Fitting a nanobody to a bacterial TfoX domain protein

This site on a bacterial TfoX domain protein poses a mixed chemical problem. A binder has to cover a greasy loop rich in phenylalanine, proline and methionine while also accommodating a run of aspartates and a separate patch of lysine and arginine. Burying hydrophobic surface generally pays, but burying a charge without a partner is expensive.

Target sequence: MFGGVGLYAQGLFFGLIDDDTLYLKGDESLRPDFEAAGSLQFAPFGMSPMAYWSAPAEALDEPDLMVEWARRSIAVAAARKTRKAR

Starting nanobody: QVQLQESGGGLVQAGGSLRLSCAASGRTSSIILMGWFRQAPGKEREFVATIFVGDDETYYTDSVKGRFTISRDNAKNTVYLQMNSLKPDDTAVYYCAARVSLLTDGGRLRSYSYWGQGTQVTVSS

All the structures here, and all the gains, losses and ties, are computed estimates rather than measurements. Numbering runs sequentially along each chain, with no antibody scheme. Mutations are always in the binder, and each mutant is built from and compared with the reference, meaning the best design so far.

Ser101Thr adds a methyl group to a CDR3 serine that only grazes target Val5 and Ile17. Modelled in complex with the target, the mutant seems no different as a binder. The threonine does settle against Val5, but that small contact apparently adds little, and the starting design remains the reference.

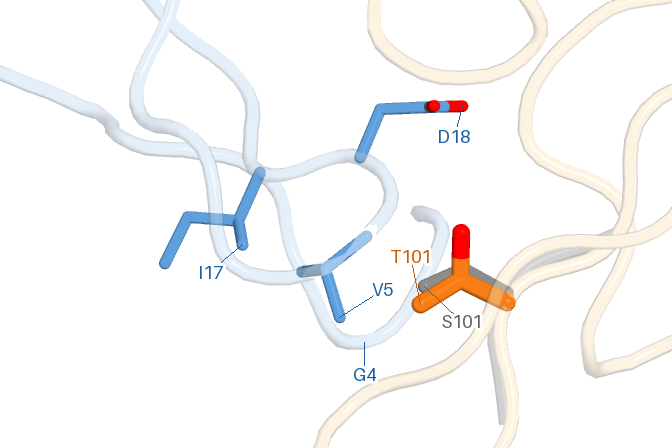
Ser101Thr near target Val5 and Ile17, with the old side chain in gray, the new one in orange and target residues in blue. These views use one predicted model apiece and draw its polar contacts as dashes; the text counts only contacts that most of the models share.

Arg108Ile/Arg110Gly removes two positive charges from CDR3, where Arg108 forms a salt bridge with target Asp20 and Arg110 brushes target Asp19. The thing to know about this pair is that it leaves the predicted interaction about where it was, so it is not kept. Ile108 finds no lasting partner, Gly110 stays marginal, and binder Leu109 loses its backbone hydrogen bond to Asp20. The salt bridge may be worth little because water competes for both charges.

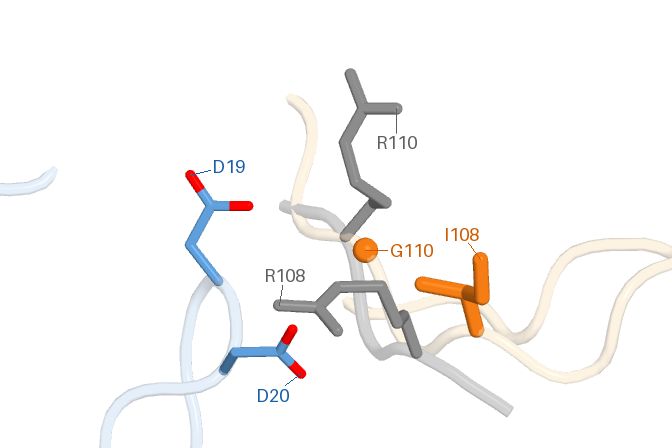
Arg108Ile and Arg110Gly beside target Asp19 and Asp20.

Thr50Ser/Ser111Met changes a CDR2 threonine resting on target Met50 and a CDR3 serine that hydrogen bonds to target Asp18 and Asp19. The pair is a predicted loss for binding and is dropped. No reliable bound arrangement emerges, so there are no new contacts to read. Methionine cannot replace a hydroxyl's hydrogen bonds, which is a plausible cause, though the trimmed threonine could contribute too.

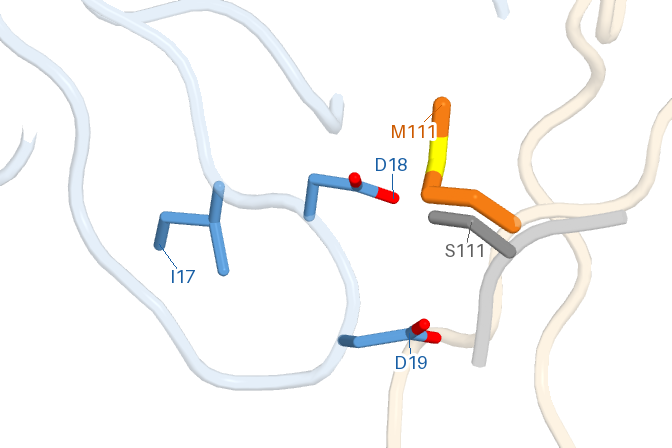
Ser111Met with target Ile17, Asp18 and Asp19.

Glu57Gln/Arg110Glu neutralizes a CDR2 glutamate that pairs with target Lys25 and Arg80, and reverses the charge next to target Asp19. Computed affinity is similar to that of the reference, which stays. Gln57 still hydrogen bonds to Lys25 and lies against Arg80, while Glu110 hardly engages Asp19. A neutral polar group seems able to do much of the glutamate's job.

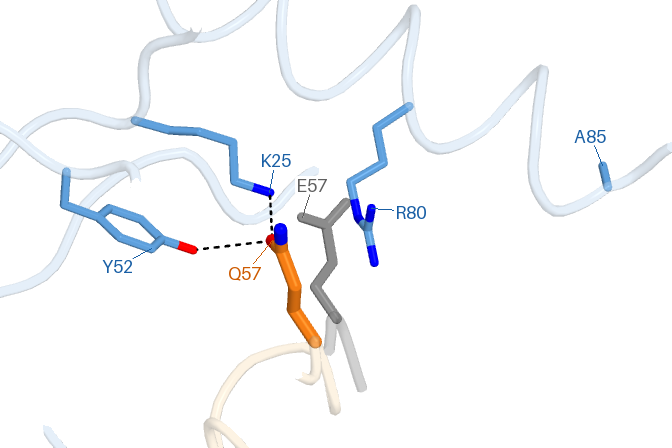
Glu57Gln with target Lys25, Tyr52 and Arg80.

Phe52Ala removes a CDR2 ring that sits among target Leu16, Phe42, Met50 and Tyr52. In the modelled complex this mutant looks like a stronger binder, and it becomes the reference. Ala52 keeps only the contact with target Tyr52, but its surroundings rearrange. Binder Leu33 trades target Phe42 for Met50, binder Thr50 reaches target Met47, and the backbone of binder Asp55 bonds to target Lys84, although some framework packing is lost. The ring, for all its contacts, may have been keeping the surfaces from seating comfortably.

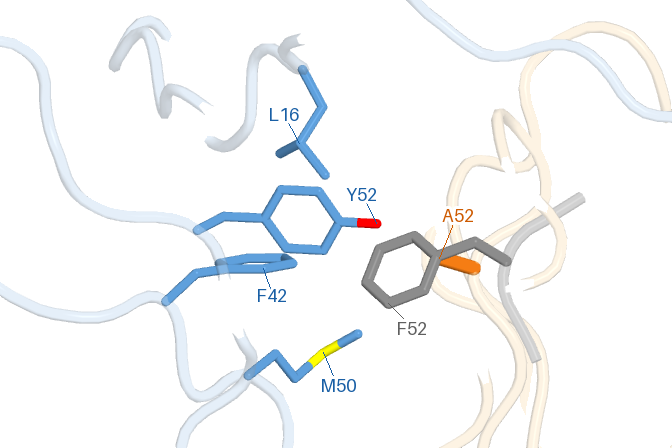
Phe52Ala among target Leu16, Phe42, Met50 and Tyr52.

Ile31Ala/Val53Lys replaces a CDR1 and a CDR2 residue that both lean on target Phe2, with Ile31 also bonding backbone to backbone with target Gly4. The point to take away is that it weakens the predicted interaction, so it is discarded. Neither new residue holds a contact, and binder Ser29 and Ala52 let go of target Gly4 and Tyr52, respectively. Lost hydrophobic cover around Phe2 is a reasonable explanation, but the two mutations cannot be separated.

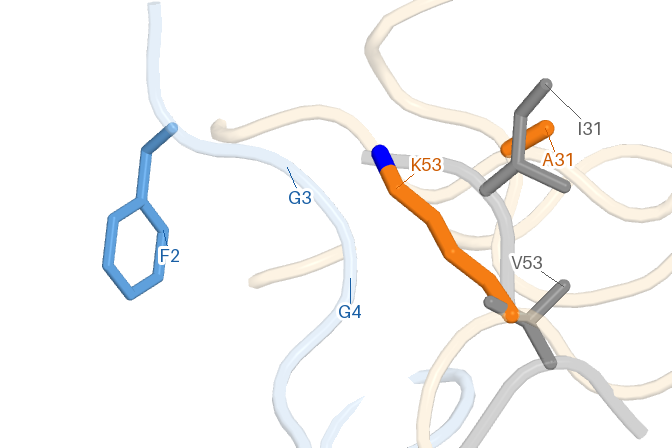
Ile31Ala and Val53Lys near target Phe2, Gly3 and Gly4.

Ser111Tyr keeps a hydroxyl at the position that bonds to target Asp18 and Asp19, but mounts it on a long aromatic side chain. This is a large loss for predicted binding and is not carried forward. The model no longer settles on a convincing complex. Here position 111 alone is responsible, probably because serine fits closely against the aspartates, using both side chain and backbone, and leaves no room for a ring.

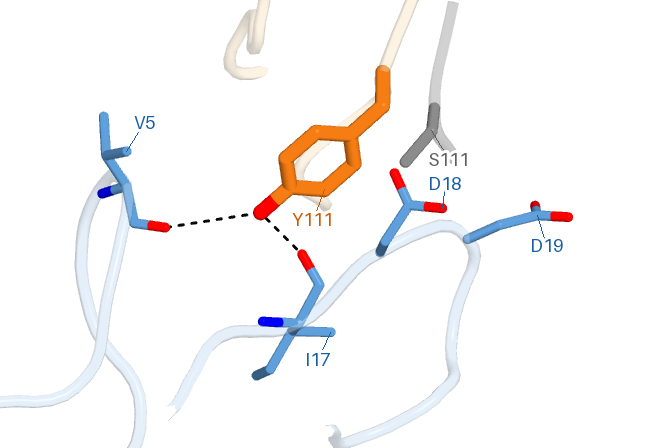
Ser111Tyr with target Val5, Ile17, Asp18 and Asp19.

Asp56Asn/Ser111Thr makes two conservative swaps, one at a CDR2 aspartate that skims target Lys84 and one at that same hydrogen-bonding serine. Expected affinity is far lower than the reference's, and the pair is dropped. There is no trustworthy pose to inspect. Given the tyrosine result, the likelier reading is that even an extra methyl crowds position 111, although Asp56Asn is not cleared.

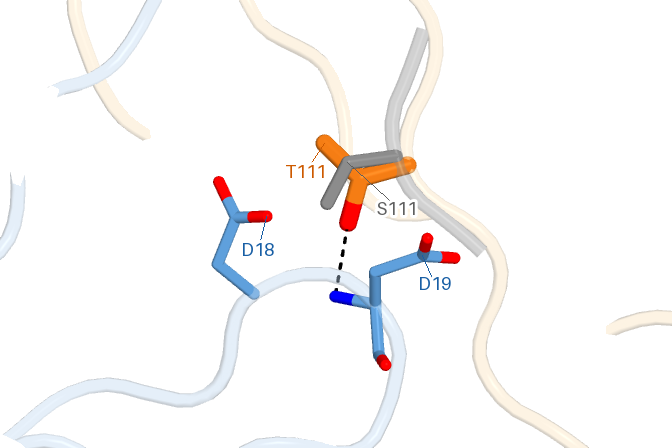
Ser111Thr beside target Asp18 and Asp19.

Ile31Leu/Arg110Lys reshapes the residue touching target Phe2 and Gly4 and exchanges the cation at the edge of target Asp19. As modelled, the mutant binds about as well as the reference, which is retained. Leu31 only grazes target Val5, and Lys110 remains peripheral. Binder Val53 leaves Phe2, while binder Ile32 and Leu33 pick up target Phe42, so packing on Phe2 seems replaceable by packing elsewhere.

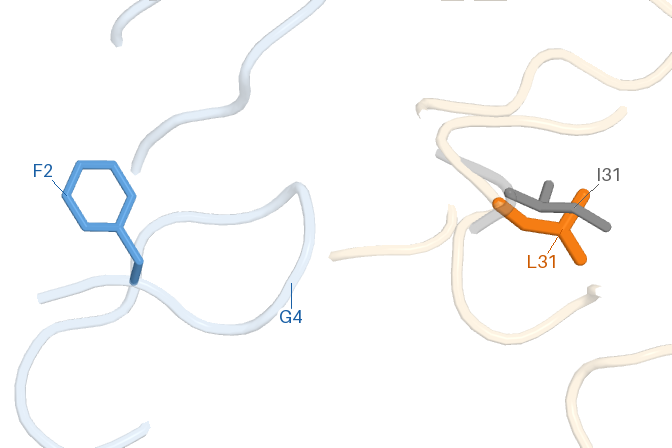
Ile31Leu near target Phe2 and Gly4.

Leu33Ile/Gly54Ala alters a CDR1 leucine lying on target Pro44, Phe45 and Met50, plus a CDR2 glycine just within reach of target Tyr8 and Phe13. The combination is binding-neutral in the prediction and is not kept. Ile33 adds target Phe42, and Ala54 meets target Phe2 and Phe13. Binder Ile31 and Ile32 lose their hold on target Gly4, however, which may cancel the extra packing.

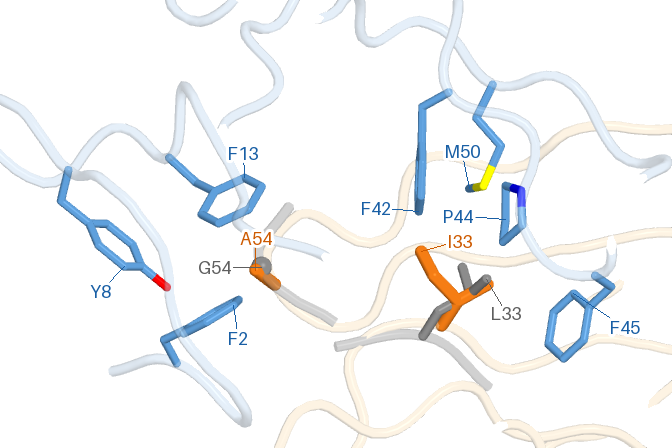
Leu33Ile and Gly54Ala with target Phe2, Phe13, Phe42, Pro44, Phe45 and Met50.

Ile31His/Ser111Asn puts a polar ring where isoleucine meets target Phe2, and an amide where serine bonds to target Asp18 and Asp19. What matters is that it greatly weakens the computed interaction, so the reference stands. The binder cannot be placed with confidence. Histidine may share the blame, but every replacement of Ser111 so far is larger than serine, and the pattern suggests that hydrogen-bonding ability cannot make up for bulk.

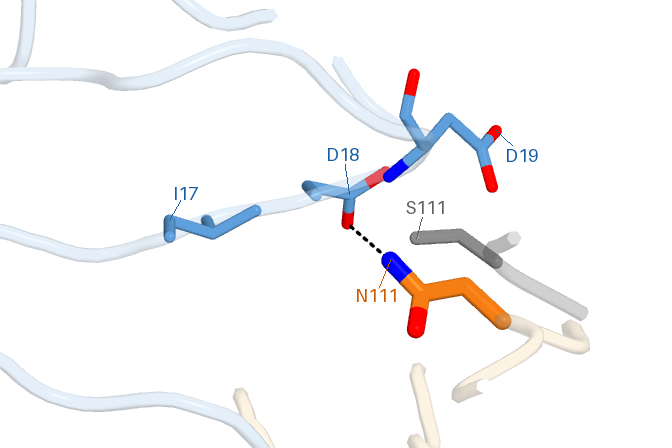
Ser111Asn with target Ile17, Asp18 and Asp19.

Leu33Met/Val53Thr lengthens the side chain on target Pro44, Phe45 and Met50 and puts a hydroxyl into the one on target Phe2. Predicted affinity comes out lower than the reference's, and neither mutation is kept. Met33 retains the leucine's partners and adds target Phe42, whereas Thr53 barely reaches Phe2 and binder Ile31 loses its bond to target Gly4. Both mutants with a polar residue at 53 fare worse, hinting at a hydrophobic preference, though neither isolates it.

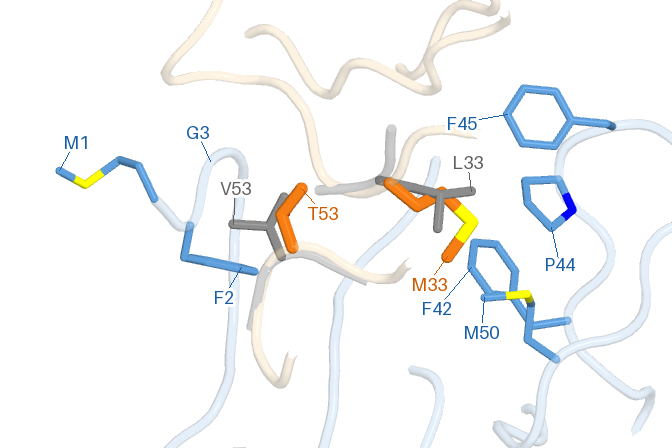
Leu33Met and Val53Thr with target Phe2, Phe42, Pro44, Phe45 and Met50.

Ser29His/Arg99Lys changes a CDR1 serine whose backbone pairs with target Gly3 and Gly4, and a CDR3 arginine that bridges target Asp18 and Asp19 while lying across Pro44 and Phe45. The modelled mutant appears to be a far weaker binder and is set aside. It has no dependable pose. Lysine keeps the charge but lacks the flat, branched guanidinium group that may let arginine serve both surfaces at once. Histidine could also disturb CDR1.

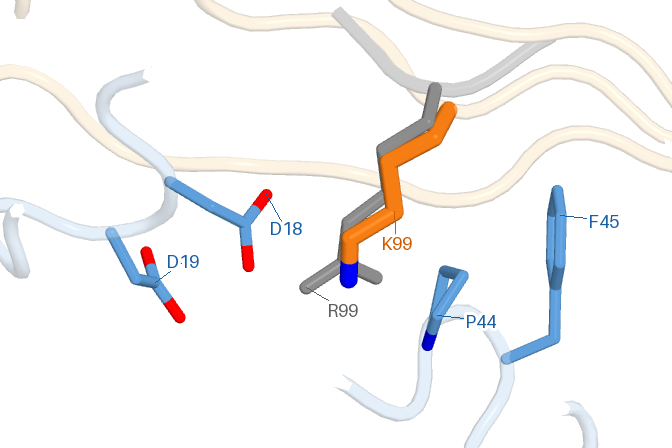
Arg99Lys with target Asp18, Asp19, Pro44 and Phe45.

Leu33Ala/Tyr59Met cuts back the leucine on target Pro44, Phe45 and Met50, and replaces a CDR2 tyrosine that touches target Met47 and Met50 and bonds to the backbone of Ala51. The pair is a predicted gain for binding and joins Phe52Ala in the reference. Ala33 touches only Pro44, and Met59 just skims target Pro49 and Met50. Meanwhile binder Ile32 reaches target Phe42, and the binder's framework residues Phe37 and Phe47 regain target Met47 and Ser48. Less bulk may let the greasy loop settle against the framework, though neither mutation can be credited alone.

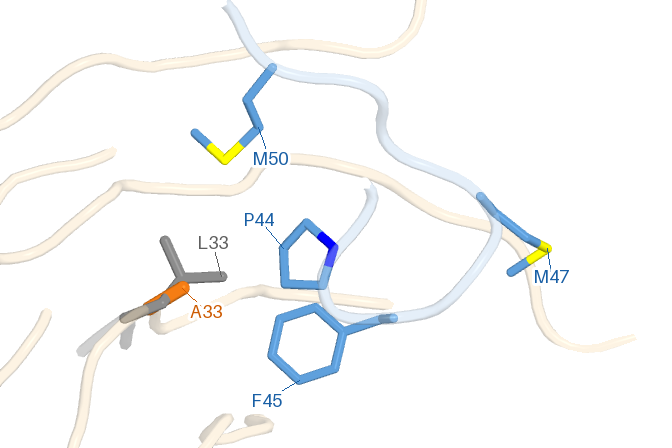
Leu33Ala facing target Pro44, Phe45, Met47 and Met50.

Ile31Tyr/Leu103Arg replaces the isoleucine that now contacts target Phe2 and Gly3, along with a CDR3 leucine that has no stable partner. The upshot is a stronger predicted interaction, and both mutations enter the reference. Tyr31 merely brushes target Val5 and Arg103 holds nothing, so their own contacts do not explain the gain. CDR1 seems to shift: binder Ala24, Thr28 and Ser29 release the target's N-terminal residues, binder Ser30 meets Val5, and binder Ile32 gains target Val5 and Leu16. That repacking may be the benefit.

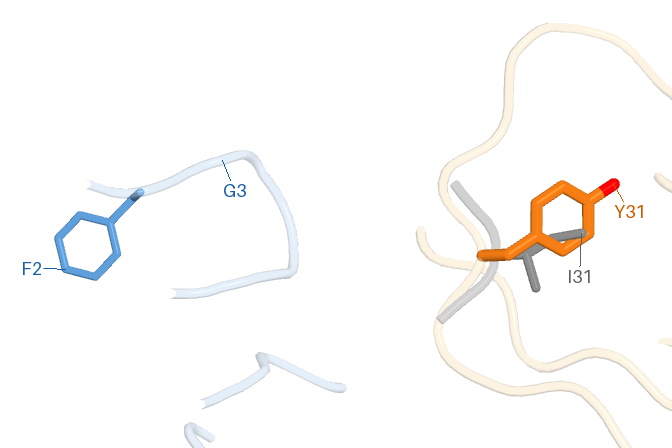
Ile31Tyr near target Phe2 and Gly3.

Ile32Arg/Arg110Asp puts a charge where CDR1 nestles among target Val5, Leu16, Asp18 and Phe42, and reverses an arginine that now forms a salt bridge with target Asp20. Against the reference, computed affinity is far lower, and the pair is rejected. No credible complex is found. Burying arginine in a mostly hydrophobic spot is probably costly, and aspartate could repel Asp20. The earlier tolerance of glutamate at 110 points toward position 32, but it comes from a design without that salt bridge.

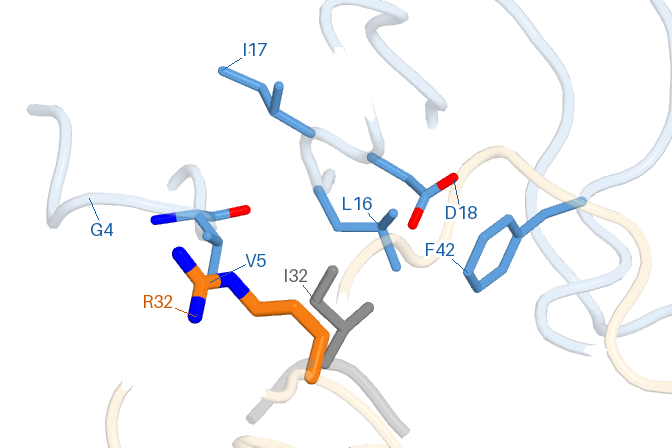
Ile32Arg laid onto the earlier design's pose, among target Val5, Leu16, Asp18 and Phe42.

The best design overall is Ile31Tyr/Leu33Ala/Phe52Ala/Tyr59Met/Leu103Arg. It is predicted to bind far better than the starting nanobody, with moderate confidence in the modelled interface.

Final sequence: QVQLQESGGGLVQAGGSLRLSCAASGRTSSYIAMGWFRQAPGKEREFVATIAVGDDETMYTDSVKGRFTISRDNAKNTVYLQMNSLKPDDTAVYYCAARVSLRTDGGRLRSYSYWGQGTQVTVSS

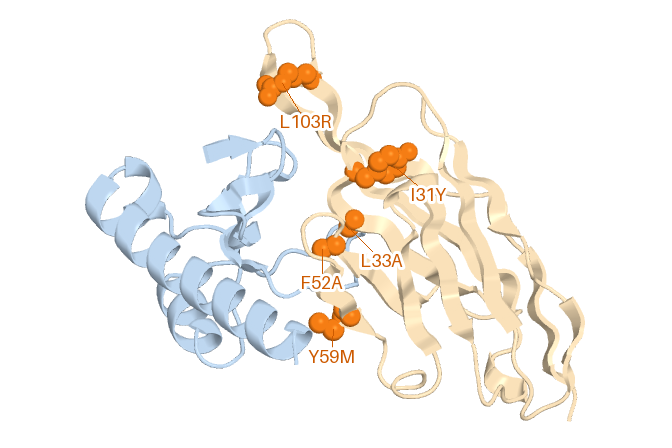
The whole final complex, with the target in pale blue, the binder in pale orange and the side chains that differ from the start as orange spheres.

At the target's aspartate run, the predictions favor a precise fit from the binder: serine at 111 for close hydrogen bonds to Asp18 and Asp19, and probably arginine at 99 to pair with Asp18 while covering Pro44 and Phe45. Across the hydrophobic surface they favor a nonpolar residue such as isoleucine at binder position 32, with framework Phe37 and Phe47 against the target loop from Phe45 to Ser48. They also favor leaving room nearby, through alanine at binder position 52 and, as a pair, alanine at 33 with methionine at 59. Binder Tyr31 and Arg103 help as a pair too, apparently indirectly. Target Lys25 and Arg80 are met by binder Asp55 and Glu57, although glutamine seems acceptable at 57.

The clearest thing to avoid is added bulk at binder position 111. On the weaker evidence of double mutants, the predictions also disfavor a charge at 32, lysine at 99 and polar residues at 53. A side chain with many contacts is not necessarily worth keeping here, since a smaller one can give a better modelled fit.